Mutations in a minibinder designed against KhpA

The target is the RNA-binding protein KhpA, modelled with this sequence: MLKDLVEYVAKSLVDVPEAVEVKEIEGEQTTVIELKVAKEDLGKVIGRQGRTARALRTILGAASTKAQKRAVLEILE

The starting minibinder has this sequence: SKKAERRRFVRETAMSYASEYITNFVAHVVYGLPPKLSIEELDKLLIKKIKESLKKEGLSDKEIEKGVKIYEKRKSRFLKLYAKNQ

Predicted structure:
Amino acid sequence: MLKDLVEYVAKSLVDVPEAVEVKEIEGEQTTVIELKVAKEDLGKVIGRQGRTARALRTILGAASTKAQKRAVLEILE
Amino acid sequence: SKKAERRRFVRETAMSYASEYITNFVAHVVYGLPPKLSIEELDKLLIKKIKESLKKEGLSDKEIEKGVKIYEKRKSRFLKLYAKNQ
């Protein structure tokens, strides 16, 4: 599942993996993956100049194409 | 304190490069996205970048070595998780 992928990668990036929450919200044409992490870990999932967030979105794009779905990542603050 | 700020900078630098390793690993190894470098070449490059970044900021050889160890620890944690989920 796309939710499980995002959760797995986010838990790998952060100091507090147990605070990682991922929600999968199914729309008619697009799935929204919401990611929440501990406040102190937010920088680790966004990265300098958004580099890490962009990489996460690229990974999600590849996974969603393989699953024949459209998905977008939202990183909650 | 200045000492606490240096430890934080070392850790944040190491973690930033560890995040780069992890995301590239998943993109290239798991999803077959076009690689810029092999994972081995990337690992070596990221370690070099950690050392250069910390040296530029005037950190000691011991502090630089700690930065590399922090990077290795996060990378190792990820690789163990990846292996367990196969």

All structures and binding effects described here are computed, and only experiments could confirm them.

The first candidate carries L33F, in the loop after the binder's first helix, where the leucine rests against target A62. Binding with L33F is predicted to worsen greatly. The phenylalanine still reaches A62, but binder Y31 loses its own contact with that residue. A rigid aromatic ring may fit this spot less well than a branched aliphatic chain. The starting design remains the template, the best design so far, on which each new candidate is built.

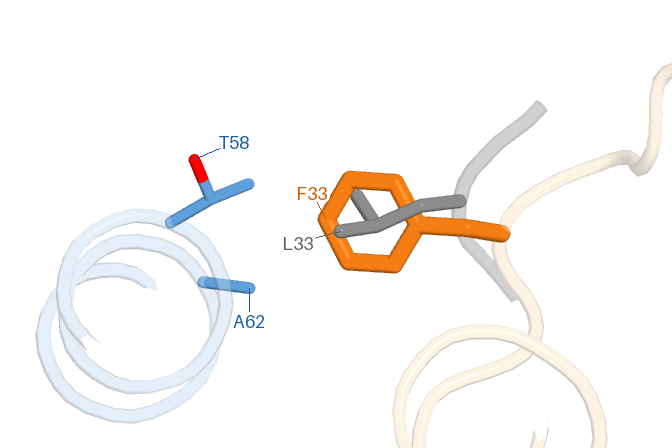
L33F is shown near target T58 and A62, with the old side chain in gray, the new one in orange and target residues in blue. In every panel, a dashed line is a polar contact in that particular model; the discussion ignores those that don't recur across predictions.

The next candidate combines S19G+K36D. S19, in the first helix, grazes target L13, K44 and T52, while K36, in the loop, has no lasting contact with the target. Following S19G+K36D, the complex shows improved predicted binding. G19 stays lightly in touch with L13 and T52, and D36 also makes no stable contact. Binder S16 now meets target R48, and binder R74 gains a hydrogen bond to the backbone of target V14. Removing the serine side chain may let the helix sit closer, although the charge reversal at position 36 could also contribute. Both mutations enter the template.

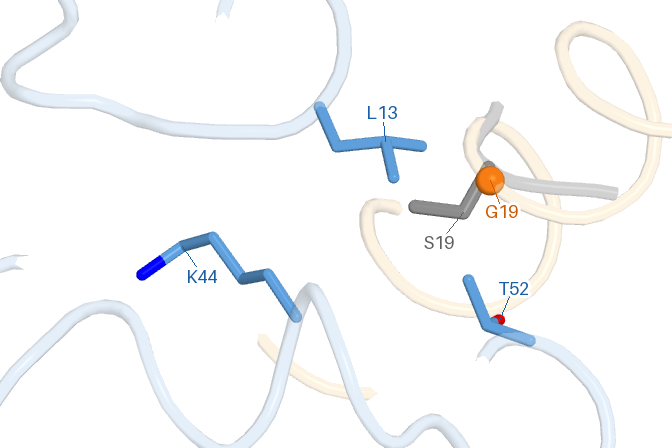
S19G is shown with target L13, K44 and T52.

A27G removes a methyl group from the first helix that only brushes target I59. Given A27G, the variant is expected to surpass the template in binding the target. The binder settles into a different position, with G27 just reaching target L5 and I59. Binder F9 gains contact with target R48, while binder S16 meets target G47 and hydrogen-bonds through its backbone to target T52. Some contacts disappear, including the salt bridge from binder R11 to target D15. Glycine usually destabilizes a helix, so the gain plausibly comes from a closer fit. A27G is carried forward.

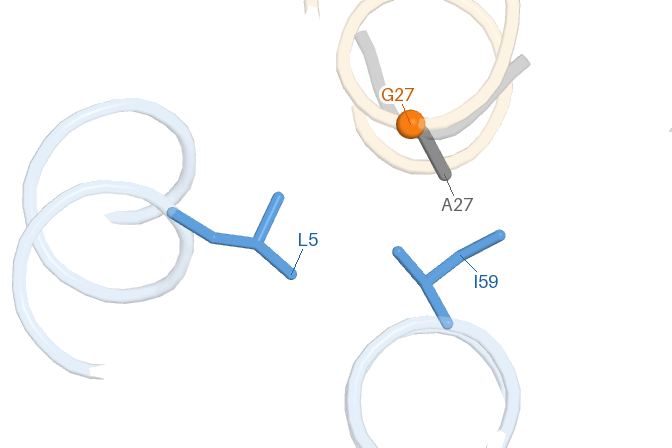
A27G is shown with target L5 and I59, the old binder overlaid on the new pose.

T13W+V30F enlarges two side chains in the first helix, where T13 skims target R48 and V30 lies against target Y8. Predicted binding with T13W+V30F holds at about the same level. W13 makes fuller contact with R48, and F30 keeps the contact with Y8. The binder moves, restoring its R11 salt bridge to target D15 but losing the F9 and S16 contacts that came with A27G. The gains and losses may cancel, and the template is unchanged.

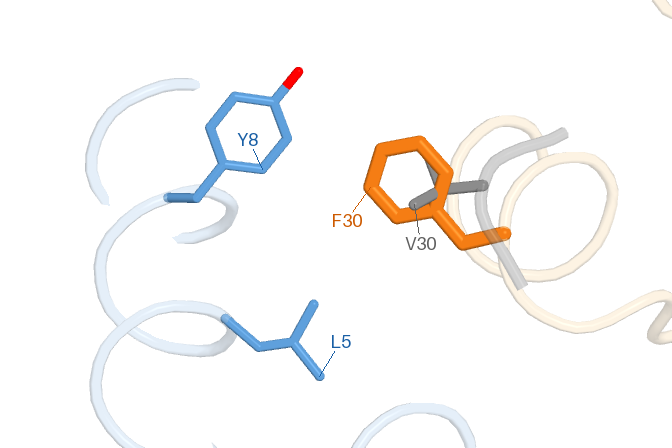
V30F is shown with target L5 and Y8, the old binder overlaid on the new pose.

In V26F+L33A, the mutations replace a first-helix valine that contacts target Y8 and V9 and the loop leucine, which now rests on target A63. Following V26F+L33A, the modelled complex shows severely impaired binding. F26 reaches target I59 as well as Y8 and V9, but A33 has no lasting contact. The binder is displaced, and its hydrogen bonds from S16 to target T52 and from Y17 to target R51 break. Crowding at position 26, lost hydrophobic contact at position 33, or both could be responsible.

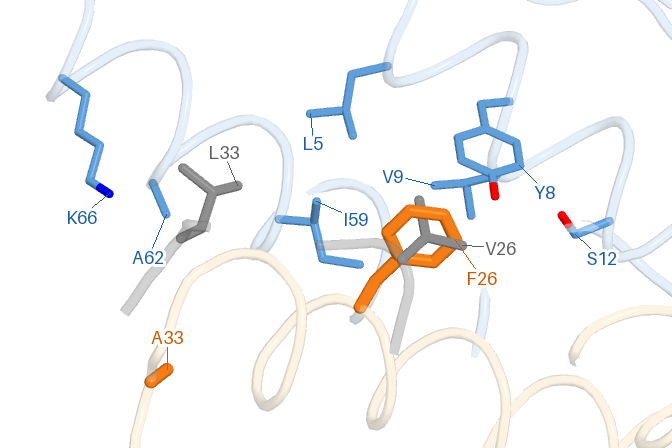
V26F and L33A are shown with target L5, Y8, V9, S12, I59, A62 and K66.

G27E+R77E introduces two acidic residues. G27 lies close to target L5 and I59, and R77, in the third helix, only grazes target D15. Given G27E+R77E, the variant is expected to fall far short of the template. E27 presses against I59, E77 has no stable contact, and the repositioned binder loses its F9 contact with target R48 and its S16 contacts with target G47 and T52. A carboxylate on a hydrophobic surface is probably costly, especially where even alanine fares worse than glycine. R77E may add to the cost by removing a positive charge near D15.

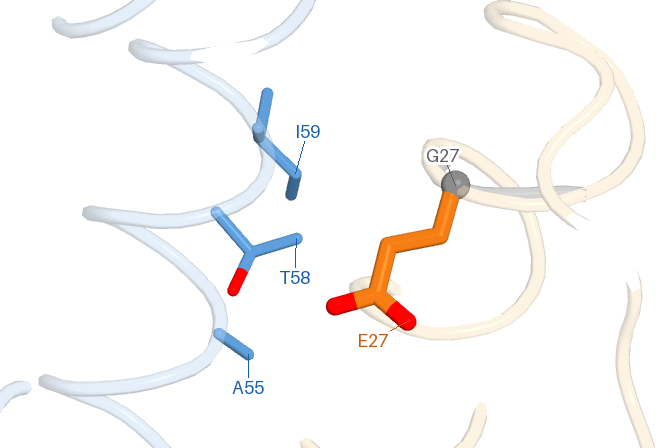
G27E is shown with target A55, T58 and I59, the old binder overlaid on the new pose.

L33E puts an acidic side chain in place of the loop leucine that touches target A63. Binding with L33E is computed to worsen sharply. The glutamate finds no steady partner, and the binder moves, again giving up its F9 and S16 contacts with target R48, G47 and T52. This mutation alone is enough to disturb the far end of the first helix, which suggests that the leucine helps to seat the whole binder.

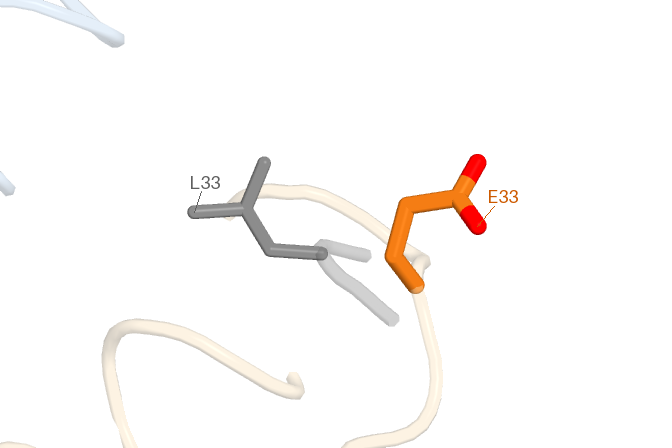
L33E is shown with the old binder overlaid on the new pose and no target residue near enough to draw.

I22T+Y31K makes two first-helix positions more polar. I22 contacts target L13, while Y31 lies against target M1, D4, L5 and Y8 and hydrogen-bonds to the backbone of D4. Following I22T+Y31K, the complex shows heavily impaired binding in the prediction. T22 still meets L13, but K31 retains only L5, and the hydrogen bonds from binder Y17 to target R51 and binder R74 to target S12 are lost. Lysine probably cannot replace the broad face and hydroxyl of tyrosine, though the smaller, polar threonine may share the blame.

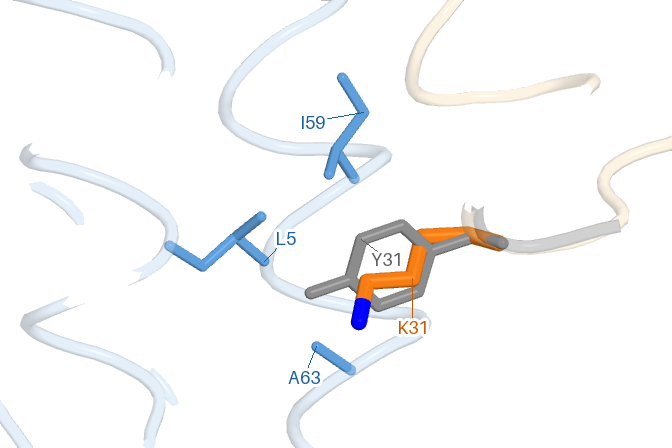
Y31K is shown with target L5, I59 and A63, the old binder overlaid on the new pose.

F9Y adds a hydroxyl to the first-helix ring that rests against target R48. Given F9Y, the variant is expected roughly to equal the template in binding. Y9 keeps the same contact, and binder L33 additionally reaches target I59. Either aromatic ring can lie along an arginine side chain, and the hydroxyl appears to add little. The template keeps F9.

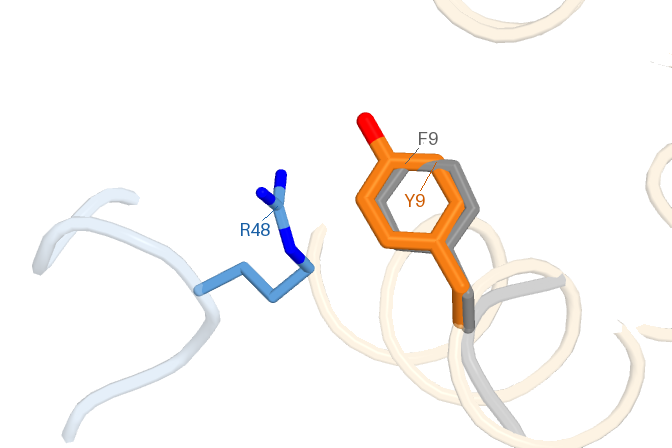
F9Y is shown with target R48.

H28K replaces a first-helix histidine that makes only glancing contact with target I59. Binding with H28K is predicted to hold. K28 has no lasting contact with the target. Nearby, binder T23, L33 and P34 gain contacts with target I59, L5 and A62, respectively, while binder Y31 stops packing against target D4. Position 28 seems peripheral to the interface, and the mutation is not retained.

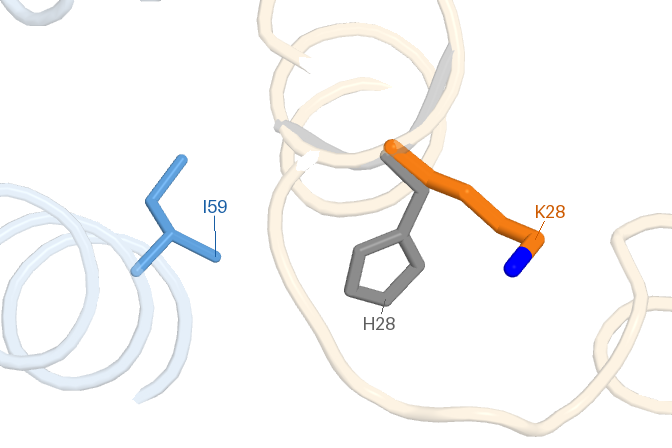
H28K is shown with target I59.

G19P+H28Y changes that same histidine beside target I59, together with the glycine that brushes target L13 and T52. Following G19P+H28Y, the complex shows impaired predicted binding. P19 sits more firmly against L13, Y28 makes no stable contact, and the binder moves so that its F9 and S16 lose target R48. Proline is the likelier cause, since it adds bulk and removes a backbone hydrogen-bond donor within a helix, whereas position 28 tolerates lysine. The pairing leaves this unproven.

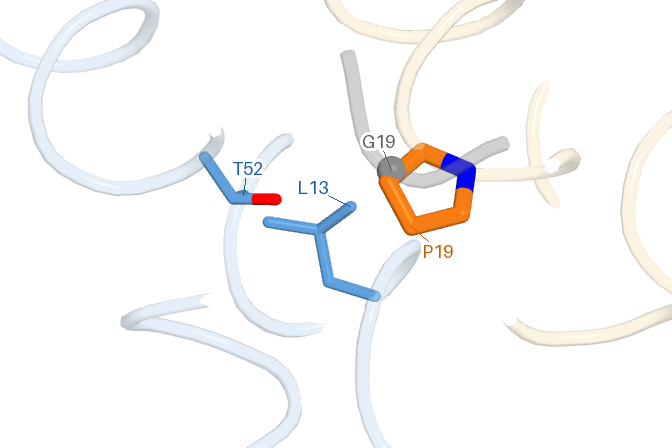
G19P is shown with target L13 and T52.

G19Q+R74Q places glutamine both at the glycine near target L13 and T52 and at the third-helix arginine that hydrogen-bonds to the backbone of target S12. Given G19Q+R74Q, the variant is expected to bind much less well than the template. Q19 contacts target L13, K44 and T52 and hydrogen-bonds to T52, but binder S16 loses its own bond to T52 and its contact with target G47. Q74 no longer engages the target. The new contacts at position 19 may come at the price of a close helix approach, although the lost arginine could matter as much.

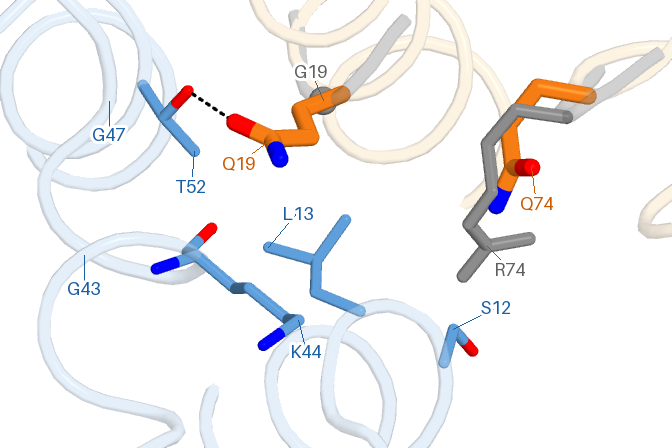
G19Q and R74Q are shown with target S12, L13, G43, K44, G47 and T52.

R74K alone exchanges the arginine bonded to the target S12 backbone for another basic residue. Modelled binding with R74K holds about steady. K74 hydrogen-bonds to the backbone of the neighboring target residue, L13. Both lie at the end of a target helix, where exposed carbonyls generally welcome a positive group, so a long cationic donor may be all that is needed. The template retains R74.

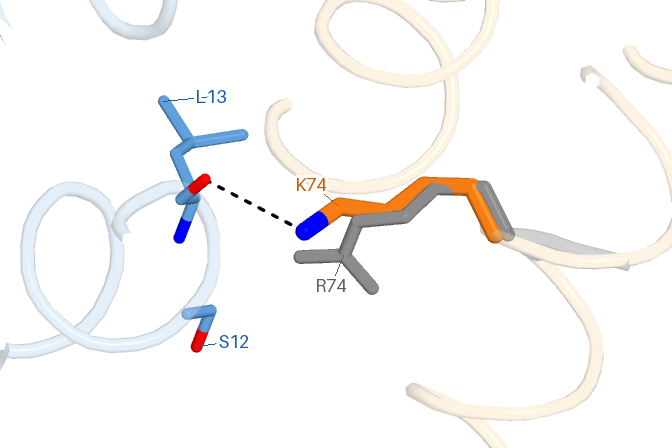
R74K is shown with target S12 and L13.

F78Y+Y82L alters two aromatic residues in the third helix, where F78 rests on target S12 and Y82 skims target Y8. Following F78Y+Y82L, the complex is predicted to show greatly impaired binding. Y78 contacts target L13 instead, while L82 meets Y8 and S12 and hydrogen-bonds to Y8 through its backbone. Binder Y31, meanwhile, stops packing against target D4 and Y8. The rearranged third helix may compete with Y31 for Y8, but the contacts do not reveal which mutation is responsible.

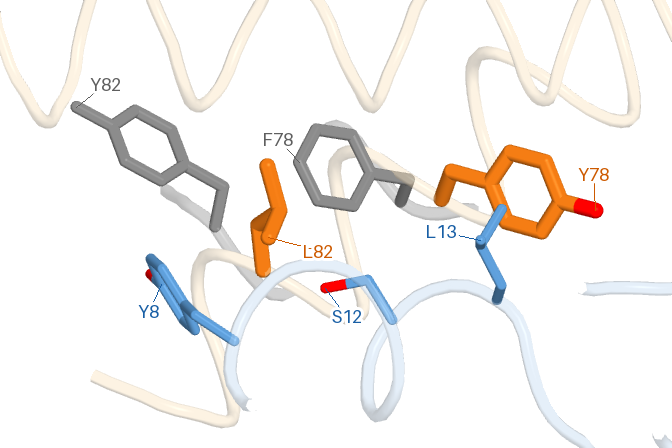
F78Y and Y82L are shown with target Y8, S12 and L13.

R74F+F78L changes the arginine that bonds to the backbone of target S12 and the phenylalanine that lies against the same serine. Given R74F+F78L, the variant is expected to fall short of the template. F74 only grazes target L13, and L78 only grazes S12. Phenylalanine cannot donate the side-chain hydrogen bond, and leucine covers less surface than a ring, so both may loosen the third helix's hold. Added contacts elsewhere, such as binder T23 with target I59, apparently do not compensate.

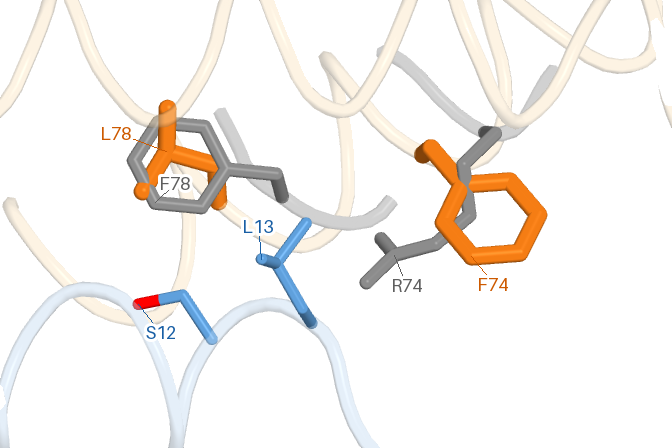
R74F and F78L are shown with target S12 and L13.

T23Y enlarges a first-helix threonine nestled among target V9, A55 and L56. Binding with T23Y is predicted to worsen dramatically. Y23 contacts A55 and target I59 but no longer V9 or L56. The binder is displaced, with its Y31 meeting target I59 and A63 and its F9 and S16 losing target R48. The ring is probably too large for the recess that threonine occupies.

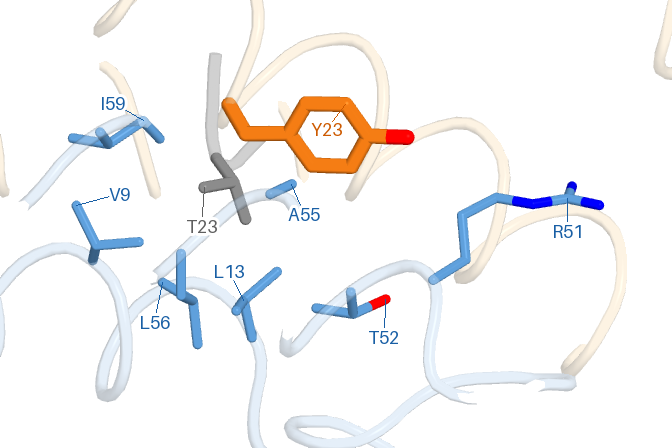
T23Y is shown with target V9, L13, R51, T52, A55, L56 and I59.

L33K puts a basic side chain in place of the loop leucine against target A63. Following L33K, the complex shows much weaker computed binding. K33 merely brushes target T58, and the binder moves, losing its F9 contact with target R48 and its S16 contacts with target G47 and T52. Since either charge is heavily penalized here, as is phenylalanine, the position seems to need both the hydrophobicity and the shape of leucine.

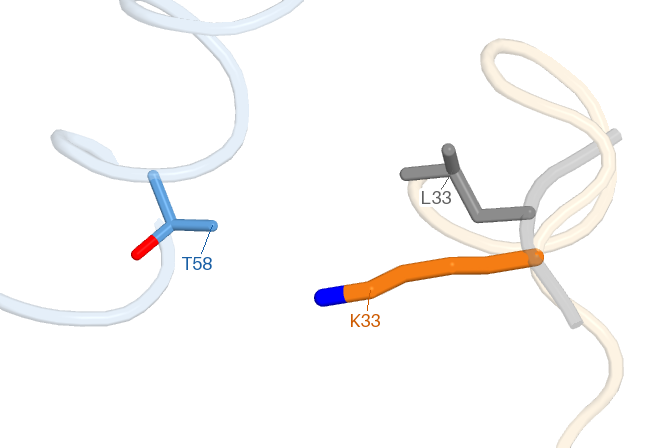
L33K is shown with target T58, the old binder overlaid on the new pose.

The best design overall carries S19G+A27G+K36D. It is predicted to bind better than the starting design, through a confidently modelled interface, and has this sequence: SKKAERRRFVRETAMSYAGEYITNFVGHVVYGLPPDLSIEELDKLLIKKIKESLKKEGLSDKEIEKGVKIYEKRKSRFLKLYAKNQ

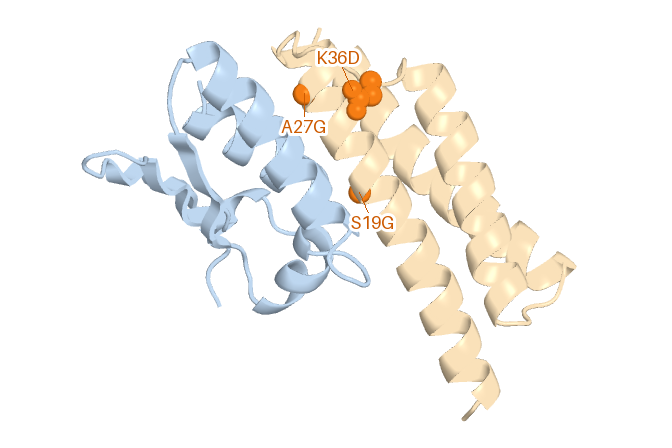
The final complex is shown with the target in pale blue, the binder in pale orange and the side chains that differ from the start as orange spheres.

For KhpA, the predictions favor a binder helix lying close against the largely hydrophobic surface formed by target L5, Y8, V9, L13, A55, L56 and I59. They favor glycine at binder positions 19 and 27, with the clearer evidence at 27, and a compact residue such as threonine at 23. Leucine at 33 is preferred near target A63. Binder I22, V26 and Y31 supply further packing, with Y31 also bonding to the target D4 backbone, although these positions are tested only in paired mutations.

At the polar end of the site, the favored design places an aromatic ring at binder position 9 and an acidic E12 against target R48. Binder S16 hydrogen-bonds to target R48 and T52, and binder Y17 and E20 engage target R51, though of these binder positions only 9 is varied. On the third helix, the predictions favor arginine or lysine at 74 for the backbone of target S12 or L13, with F78 alongside. They weigh against bulk at binder positions 19, 23 and 27, charge at 27, 31 and 33, and an aromatic ring at 33, even when the replacement makes new contacts of its own.